User: The target is the Retrotransposon gag domain-containing protein of Austropuccinia psidii MF-1, possibly a single domain of it.

Target sequence: MKAPECLDGTQPFKVRNFIQSCQLIFHNDPEKFSQDRNKVLYATSFLIDRTAKWIEPYLSNLTNQDPNYLLNSWKLFQSQLSTSFGDPNEVRKAEEELDSLRMEEGGHVSLYISFFRSLVS

Starting nanobody, numbered sequentially: QVQLVESGGGLVQAGGSLRLSCAASGFTGDPLLTAWYRQAPGKEREWVAAIFFIGGNIKYADSVKGRFTISRDNAKNTVYLQMNSLKPEDTAVYYCYVADDRPYWGQGTQVTVSA

Folding the sequences together gives this model.
């Protein structure tokens, strides 16, 4: 399985691909990645420059066991990474996809809801 | 059965060097990462450096970049922290941390840097 490209925070369009690459790795080794902390630590290994500076303060507090602490939640990590370094046009892209689903009848609402939630957080 | 054995601490004059070792045993495979943390008296534990087994990436805290080097000897299951150009503010207990199926901490080794 190919490792993610390092993410330096200067190219917002790469954030989604980075997250998806990590998730493929997690699916390939579910025992190693059964805990969100291991997911976040794995992703952290590929953060450089601006993103490395962003995550560094959280590495200083490993004793924090709060489930809402960044290192302990993959959902929170990907949301804050996307908010801080992601493409501001991702919400617009989700709206365009919604318009396509509305023009086609039917059963794509669950895909839309999941896609929209991954972009907005 | 899982054990982390730290060594290499001691007293050294400012500008000197020390090499810390963290020997790991009892793990059934490669851990996700190994890191060094330190805690000075009356201060919170702070991260110093990390080496990730997958990808082999290395990260340092800003306060030690250029002075400290983390490395790994896979044949010995040992991670080292080479500390050069030591300063009195580097005085602390240094802890080895291993992330695997759960977090593991060593007992710590004292490093004291005199002026």
């Amino acid at each position: 399985m190919k490792a993610p490209e390092c993410l330096d925070g200067t190219q917002p369009f790469k954030v989604r691909n980075f997250i998806q690459s990590c998730q493929l790795i997690f699916h390939n080794d579910p025992e190693k990645f059964s805990q969100d902390r291991n997911k976040v630590l794995y992703a952290t290994s590929f953060l450089i420059d601006r993103t490395a500076k962003w995550i560094e303060p959280y590495l200083s507090n490993l004793t924090n066991q709060d489930p809402n602490y960044l290192l302990n939640s993959w959902k929170l990590f990907q949301s804050q990474l996307s908010t801080s370094f992601g493409d501001p046009n991702e919400v617009r892209k989700a709206e365009e996809e919604l318009d396509s689903l509305r023009m086609e009848e039917g059963g794509h609402v669950s895909l839309y809801i999941s896609f929209f939630r991954s972009l907005v957080s | 059965q899982v054990q982390l054995v730290e060594s290499g601490g001691g007293l050294v004059q400012a500008g000197g060097s020390l090499r810390l070792s963290c020997a790991a045993s009892g793990f059934t495979g490669d851990p996700l990462l190994t890191a060094w943390y330190r805690q000075a008296p009356g201060k919170e534990r702070e991260w110093v450096a990390a080496i990730f087994f997958i990808g082999g990436n290395i990260k340092y805290a800003d306060s030690v970049k250029g002075r400290f080097t983390i490395s790994r000897d896979n044949a010995k299951n040992t991670v080292y922290l080479q500390m050069n150009s030591l300063k009195p503010e580097d005085t602390a207990v240094y802890y080895c941390y291993v992330a695997d199926d759960r977090p593991y901490w060593g007992q710590g080794t004292q490093v004291t840097v005199s002026a």

Reply: All structures and outcomes here are computed predictions, unchecked by experiment.

User: Does L32Y+I54G+N57Y leave binding intact?

Reply: No, it is predicted to impair binding. Neither the start nor this candidate docks reliably, so contacts cannot explain these CDR1 and CDR2 swaps. The start remains the running best.

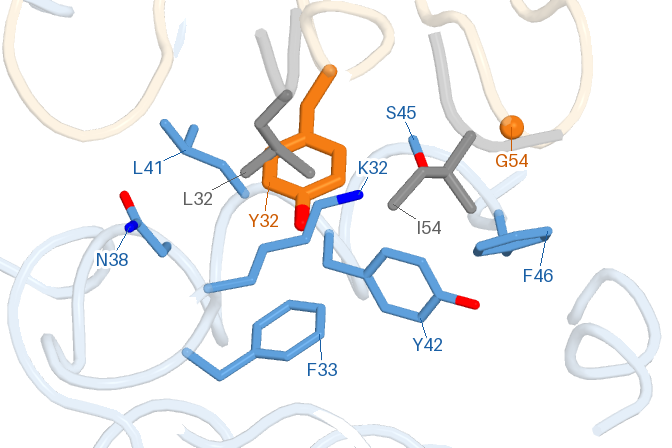
L32Y and I54G near target Lys32, Tyr42 and Phe46, with old side chains gray, new ones orange and target residues blue. In every panel, a dashed line is a polar contact in that particular model; only those that persist from model to model count as bonds in the text.

User: Evaluate G56P: better binder, worse binder, or equivalent?

Reply: Equivalent, by prediction. Proline restricts the CDR2 backbone, but the binding position stays uncertain, and the swap is not kept.

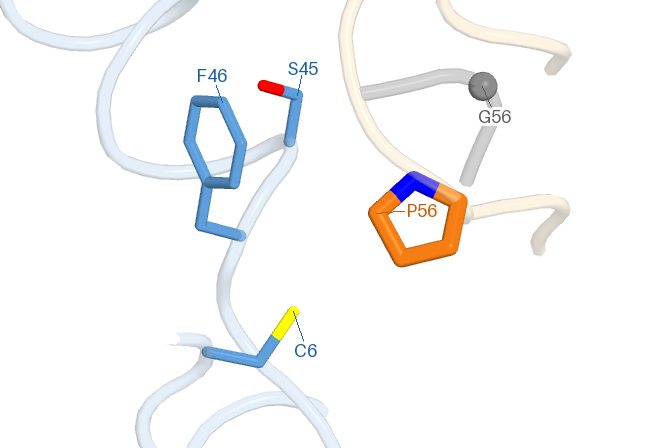
G56P near target Cys6, Ser45 and Phe46, with the old binder superimposed on the new pose.

User: Does I54H+P103E impair binding?

Reply: No, predicted binding improves, and a defined interface appears. His54 in CDR2 rests against the target's aromatic Tyr42 and Phe46, while Glu103 in CDR3 forms a salt bridge with target Arg37. Either could contribute, and both enter the running best.

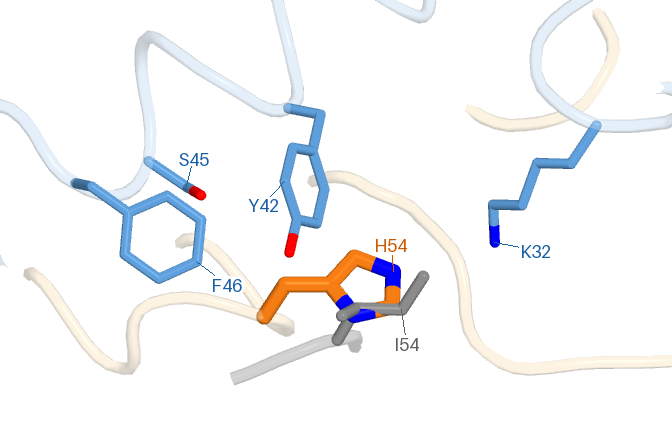
I54H near target Tyr42 and Phe46.

User: Does F52I+D100P give better affinity than the running best has?

Reply: No, much poorer predicted affinity. In the running best, CDR2's Phe52 covers target Thr44 and Ser45, while CDR3's Asp100 pairs with target Lys32 and hydrogen-bonds through its backbone to Asn38. The swaps remove a ring, a charge and a backbone NH, and docking becomes unreliable.

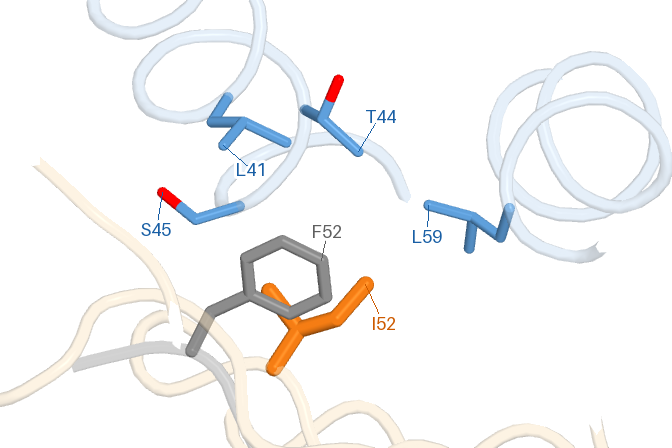
F52I near target Thr44 and Ser45.

User: Is it true that L32H+F52V+E103D would leave binding unaffected?

Reply: No, predicted binding drops. The binder shifts, and its residue 32 keeps target Tyr42 but exchanges Lys32 and Asn38 for Leu41. The smaller Val52 reaches target Ser45 but no longer Thr44. Asp103 preserves the salt bridge, so the other swaps seem likelier causes.

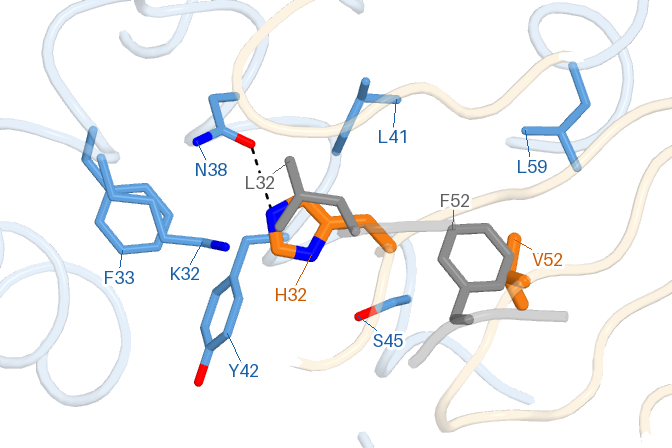
L32H and F52V near target Leu41, Tyr42 and Ser45.

User: Does D30W+H54L leave binding intact?

Reply: No, predicted binding is badly impaired, with no dependable docking. CDR1's Asp30 loses its backbone hydrogen bond to target Lys32, and position 54 loses its ring beside the target's aromatics. Either swap could be responsible.

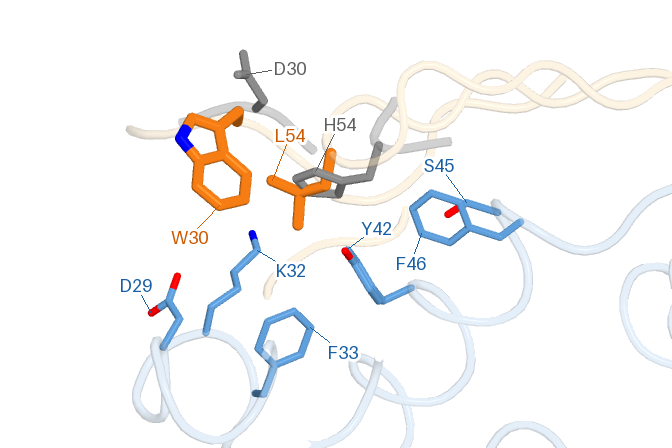
H54L and D30W near target Lys32, Tyr42 and Phe46.

User: Is L32W+Y97L a better, worse or equivalent binder?

Reply: A much worse one, by prediction, with no settled placement. Tryptophan may be too bulky where Leu32 fits against target Lys32, Asn38 and Tyr42. However, the candidate also loses CDR3's Tyr97 ring, which lies against target Leu62.

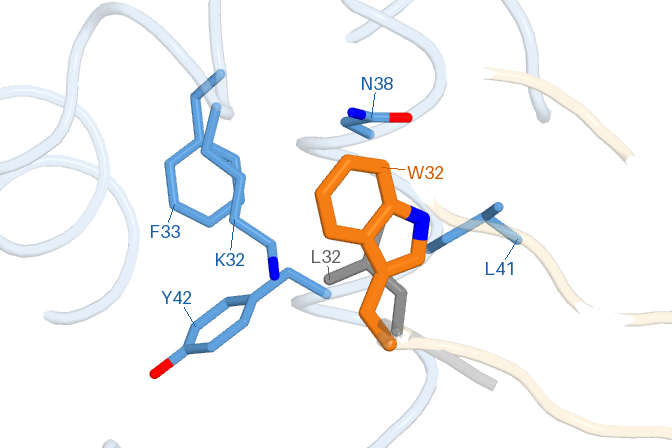
L32W near target Lys32, Asn38 and Tyr42, with the variant superimposed on the earlier pose.

User: Does F52L+D100S+E103Q impair binding?

Reply: Yes, predicted binding is impaired, and docking is uncertain. Neutral residues cannot make the salt bridges to target Lys32 and Arg37, and leucine lacks Phe52's flat face. Their separate effects are unknown.

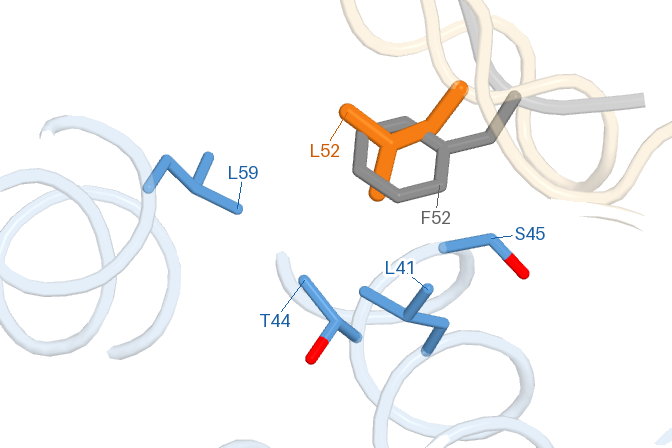
F52L near target Thr44 and Ser45.

User: Does F52N give better affinity?

Reply: No, poorer predicted affinity. Asn52 gains a hydrogen bond to the backbone of target Ser45 but gives up Thr44, and the binder's His54 loses target Tyr42. This single swap suggests that broad nonpolar coverage is worth more here than an added hydrogen bond.

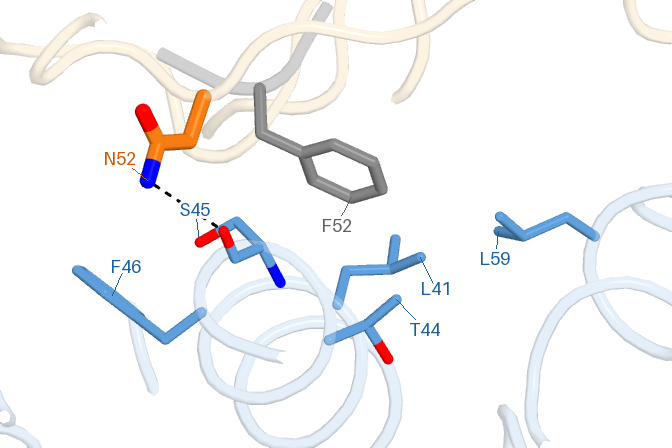
F52N near target Thr44 and Ser45.

User: Would N57T leave binding unaffected?

Reply: No, predicted binding rises sharply. Like asparagine, Thr57 in CDR2 touches target Ser45 and hydrogen-bonds to its backbone, so its own contacts do not explain the gain. The loop may seat better, since the binder's Gly55 now bonds to Ser45 and its Lys59 reaches target Ile55. Thr57 joins the running best.

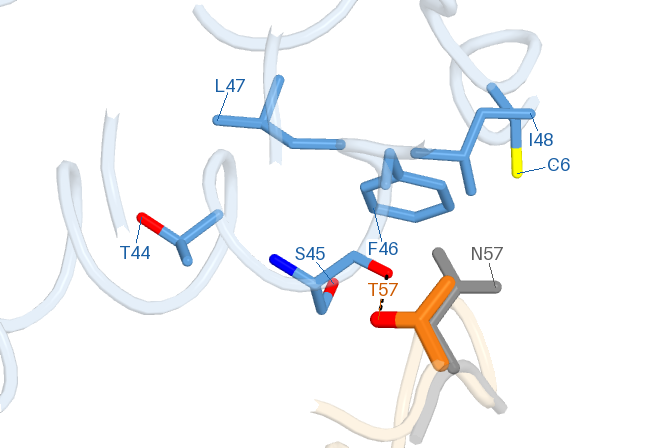
N57T near target Thr44, Ser45 and Leu47.

User: Does G56P+A99F leave binding intact?

Reply: Yes, and predicted binding improves. Gly56 only grazes target Ser45, whereas Pro56 sits against Cys6 and Phe46. In CDR3, Ala99 just brushes target Leu41, whereas Phe99 covers it and Arg37. Both plausibly fill unused space, and both are kept. Proline made no difference in the starting design, so either the context matters or Phe99 supplies the gain.

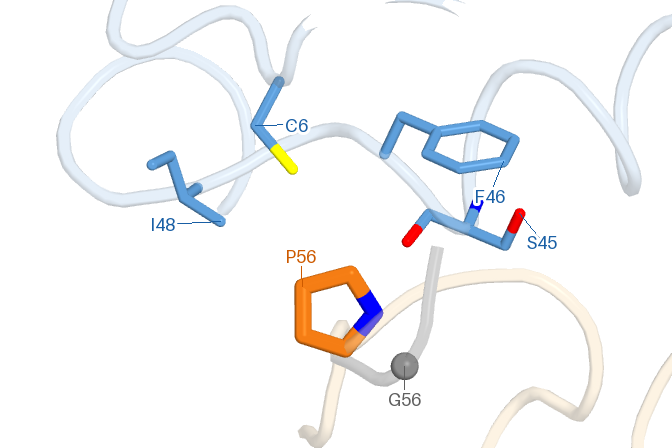
G56P near target Cys6 and Phe46.

User: Evaluate F52L+P56L: better, worse or equivalent?

Reply: Much worse, as modelled. Phe52 by now spans target Leu41, Thr44, Ser45 and Leu59, but Leu52 retains neither target leucine. Leu56 finds no lasting contact to replace proline's, and CDR1 loses contacts too.

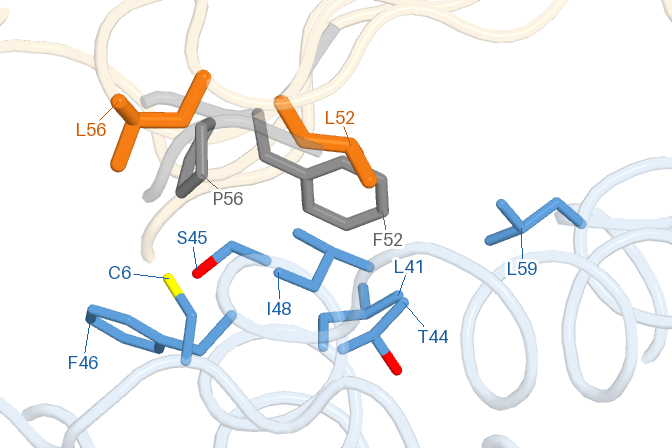
F52L and P56L near target Cys6, Leu41, Phe46 and Leu59.

User: Does H54I impair binding?

Reply: Yes, severely, by prediction. Ile54 still touches target Tyr42 and Phe46, but the backbone hydrogen bonds from the binder's Asp30 and Gly55 disappear. Histidine's flat, polar ring may position the loops better than a branched aliphatic chain does.

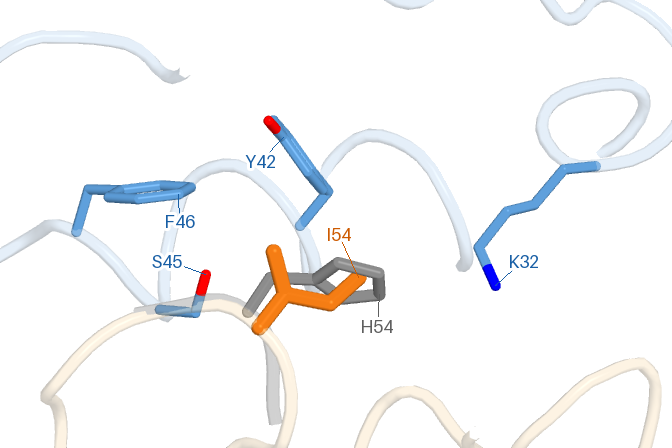
H54I near target Tyr42 and Phe46.

User: Does P56L alone give better affinity than the running best has?

Reply: No, far poorer predicted affinity. Leu56 leaves target Cys6 and Phe46 and only skims Ser45, while CDR1 again loosens. Proline's compact ring and constrained backbone probably matter more than hydrophobicity. This swap could by itself account for the large drop with F52L+P56L.

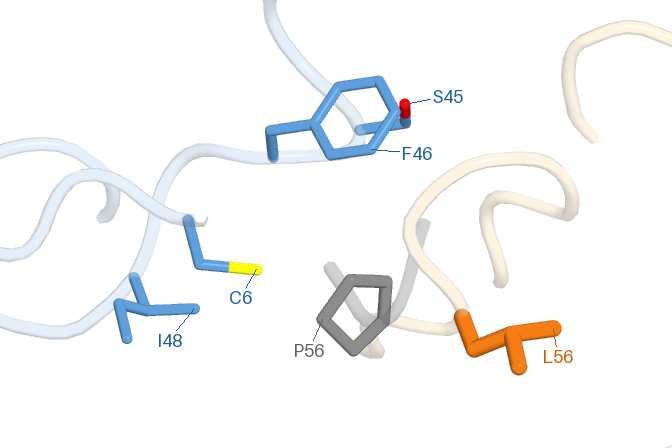
P56L near target Cys6, Ser45 and Phe46.

User: Is it true that T57V+Y97L would leave binding unaffected?

Reply: No, predicted binding drops steeply. Valine matches threonine's shape but lacks its hydroxyl, and the hydrogen bonds to the target backbone at Thr44, Ser45 and Leu47 vanish. Leu97 loses tyrosine's packing and hydrogen bond with target Leu62. Both candidates carrying Y97L fare badly, though neither isolates it.

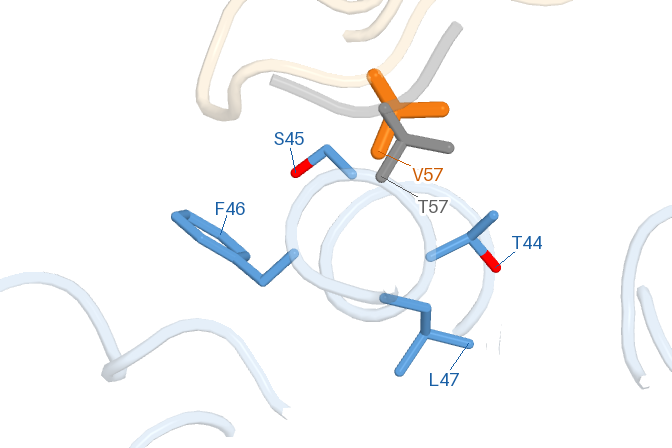
T57V near target Thr44, Ser45 and Leu47.

User: Does A35S+P56K leave binding intact?

Reply: No, predicted binding is greatly impaired. Ser35 in CDR1 is as marginal to target Leu62 as alanine is. The flexible, charged Lys56 makes no stable contact, and the binder's Phe52 loses target Leu41 and Leu59. Losing proline is the likelier cause, given P56L.

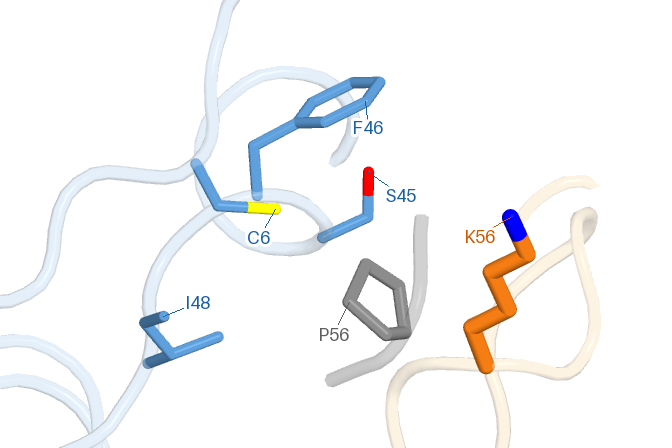
P56K near target Cys6 and Phe46.

User: Evaluate L32I+T57L+I58T: better, worse or equivalent?

Reply: Better, by prediction, and all are kept. Ile32 holds target Asn38 and Leu41 while trading Tyr42 for Lys32. Leu57 gives up threonine's side-chain hydrogen bonds but lies against target Thr44 and Ser45 and keeps the backbone-to-backbone bond with Ser45, so the hydroxyl appears dispensable here. Position 58 in CDR2 has no persistent contact before or after. No swap can be credited individually.

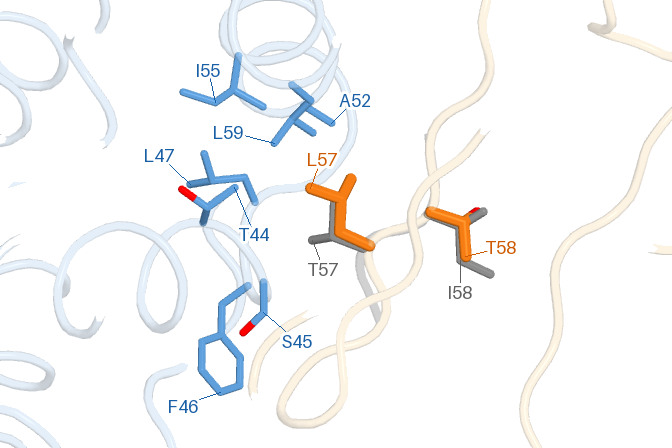
T57L and I58T near target Thr44, Ser45 and Leu47.

User: Which design comes out best?

Reply: That candidate, which carries L32I+I54H+G56P+N57L+I58T+A99F+P103E relative to the start. It is predicted to bind far better than the start, with a confidently modelled interface.

Final sequence: QVQLVESGGGLVQAGGSLRLSCAASGFTGDPILTAWYRQAPGKEREWVAAIFFHGPLTKYADSVKGRFTISRDNAKNTVYLQMNSLKPEDTAVYYCYVFDDREYWGQGTQVTVSA

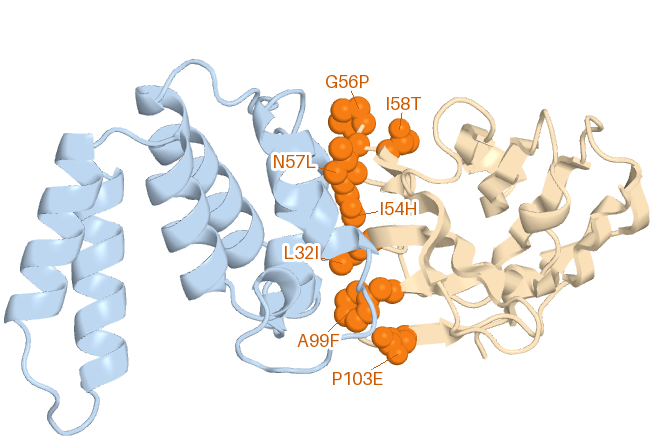
The whole final complex, with the target pale blue, the binder pale orange and side chains that differ from the start as orange spheres.

User: What does this target want from a binder?

Reply: The predictions favor a closely fitted CDR2 on the target helix running through Leu41 to Phe46. Single swaps support aromatic Phe52 over target Thr44 and Ser45, His54 against Tyr42 and Phe46, and Pro56 beside Cys6. Binder position 57 does well with threonine, or with leucine among other swaps, each with a backbone bond to target Ser45.

With less direct evidence, they favor leucine or isoleucine at binder position 32, Phe99 over target Arg37 and Leu41, and Tyr97 against target Leu62. Charges are complementary: the binder's Asp100 pairs with target Lys32, and its Lys59 and Lys65 with target Glu56. Glu103 arrives with an improvement, but its salt bridge is absent from the final interface.

The predictions argue against asparagine at binder position 52, isoleucine at 54 and long side chains at 56. Aliphatic residues at 52, rings at 32, Leu97 and loss of Asp100 also fare poorly, though only in combinations. Throughout, they favor side chains that fit the local shape while preserving the loops' backbone hydrogen bonds to the target.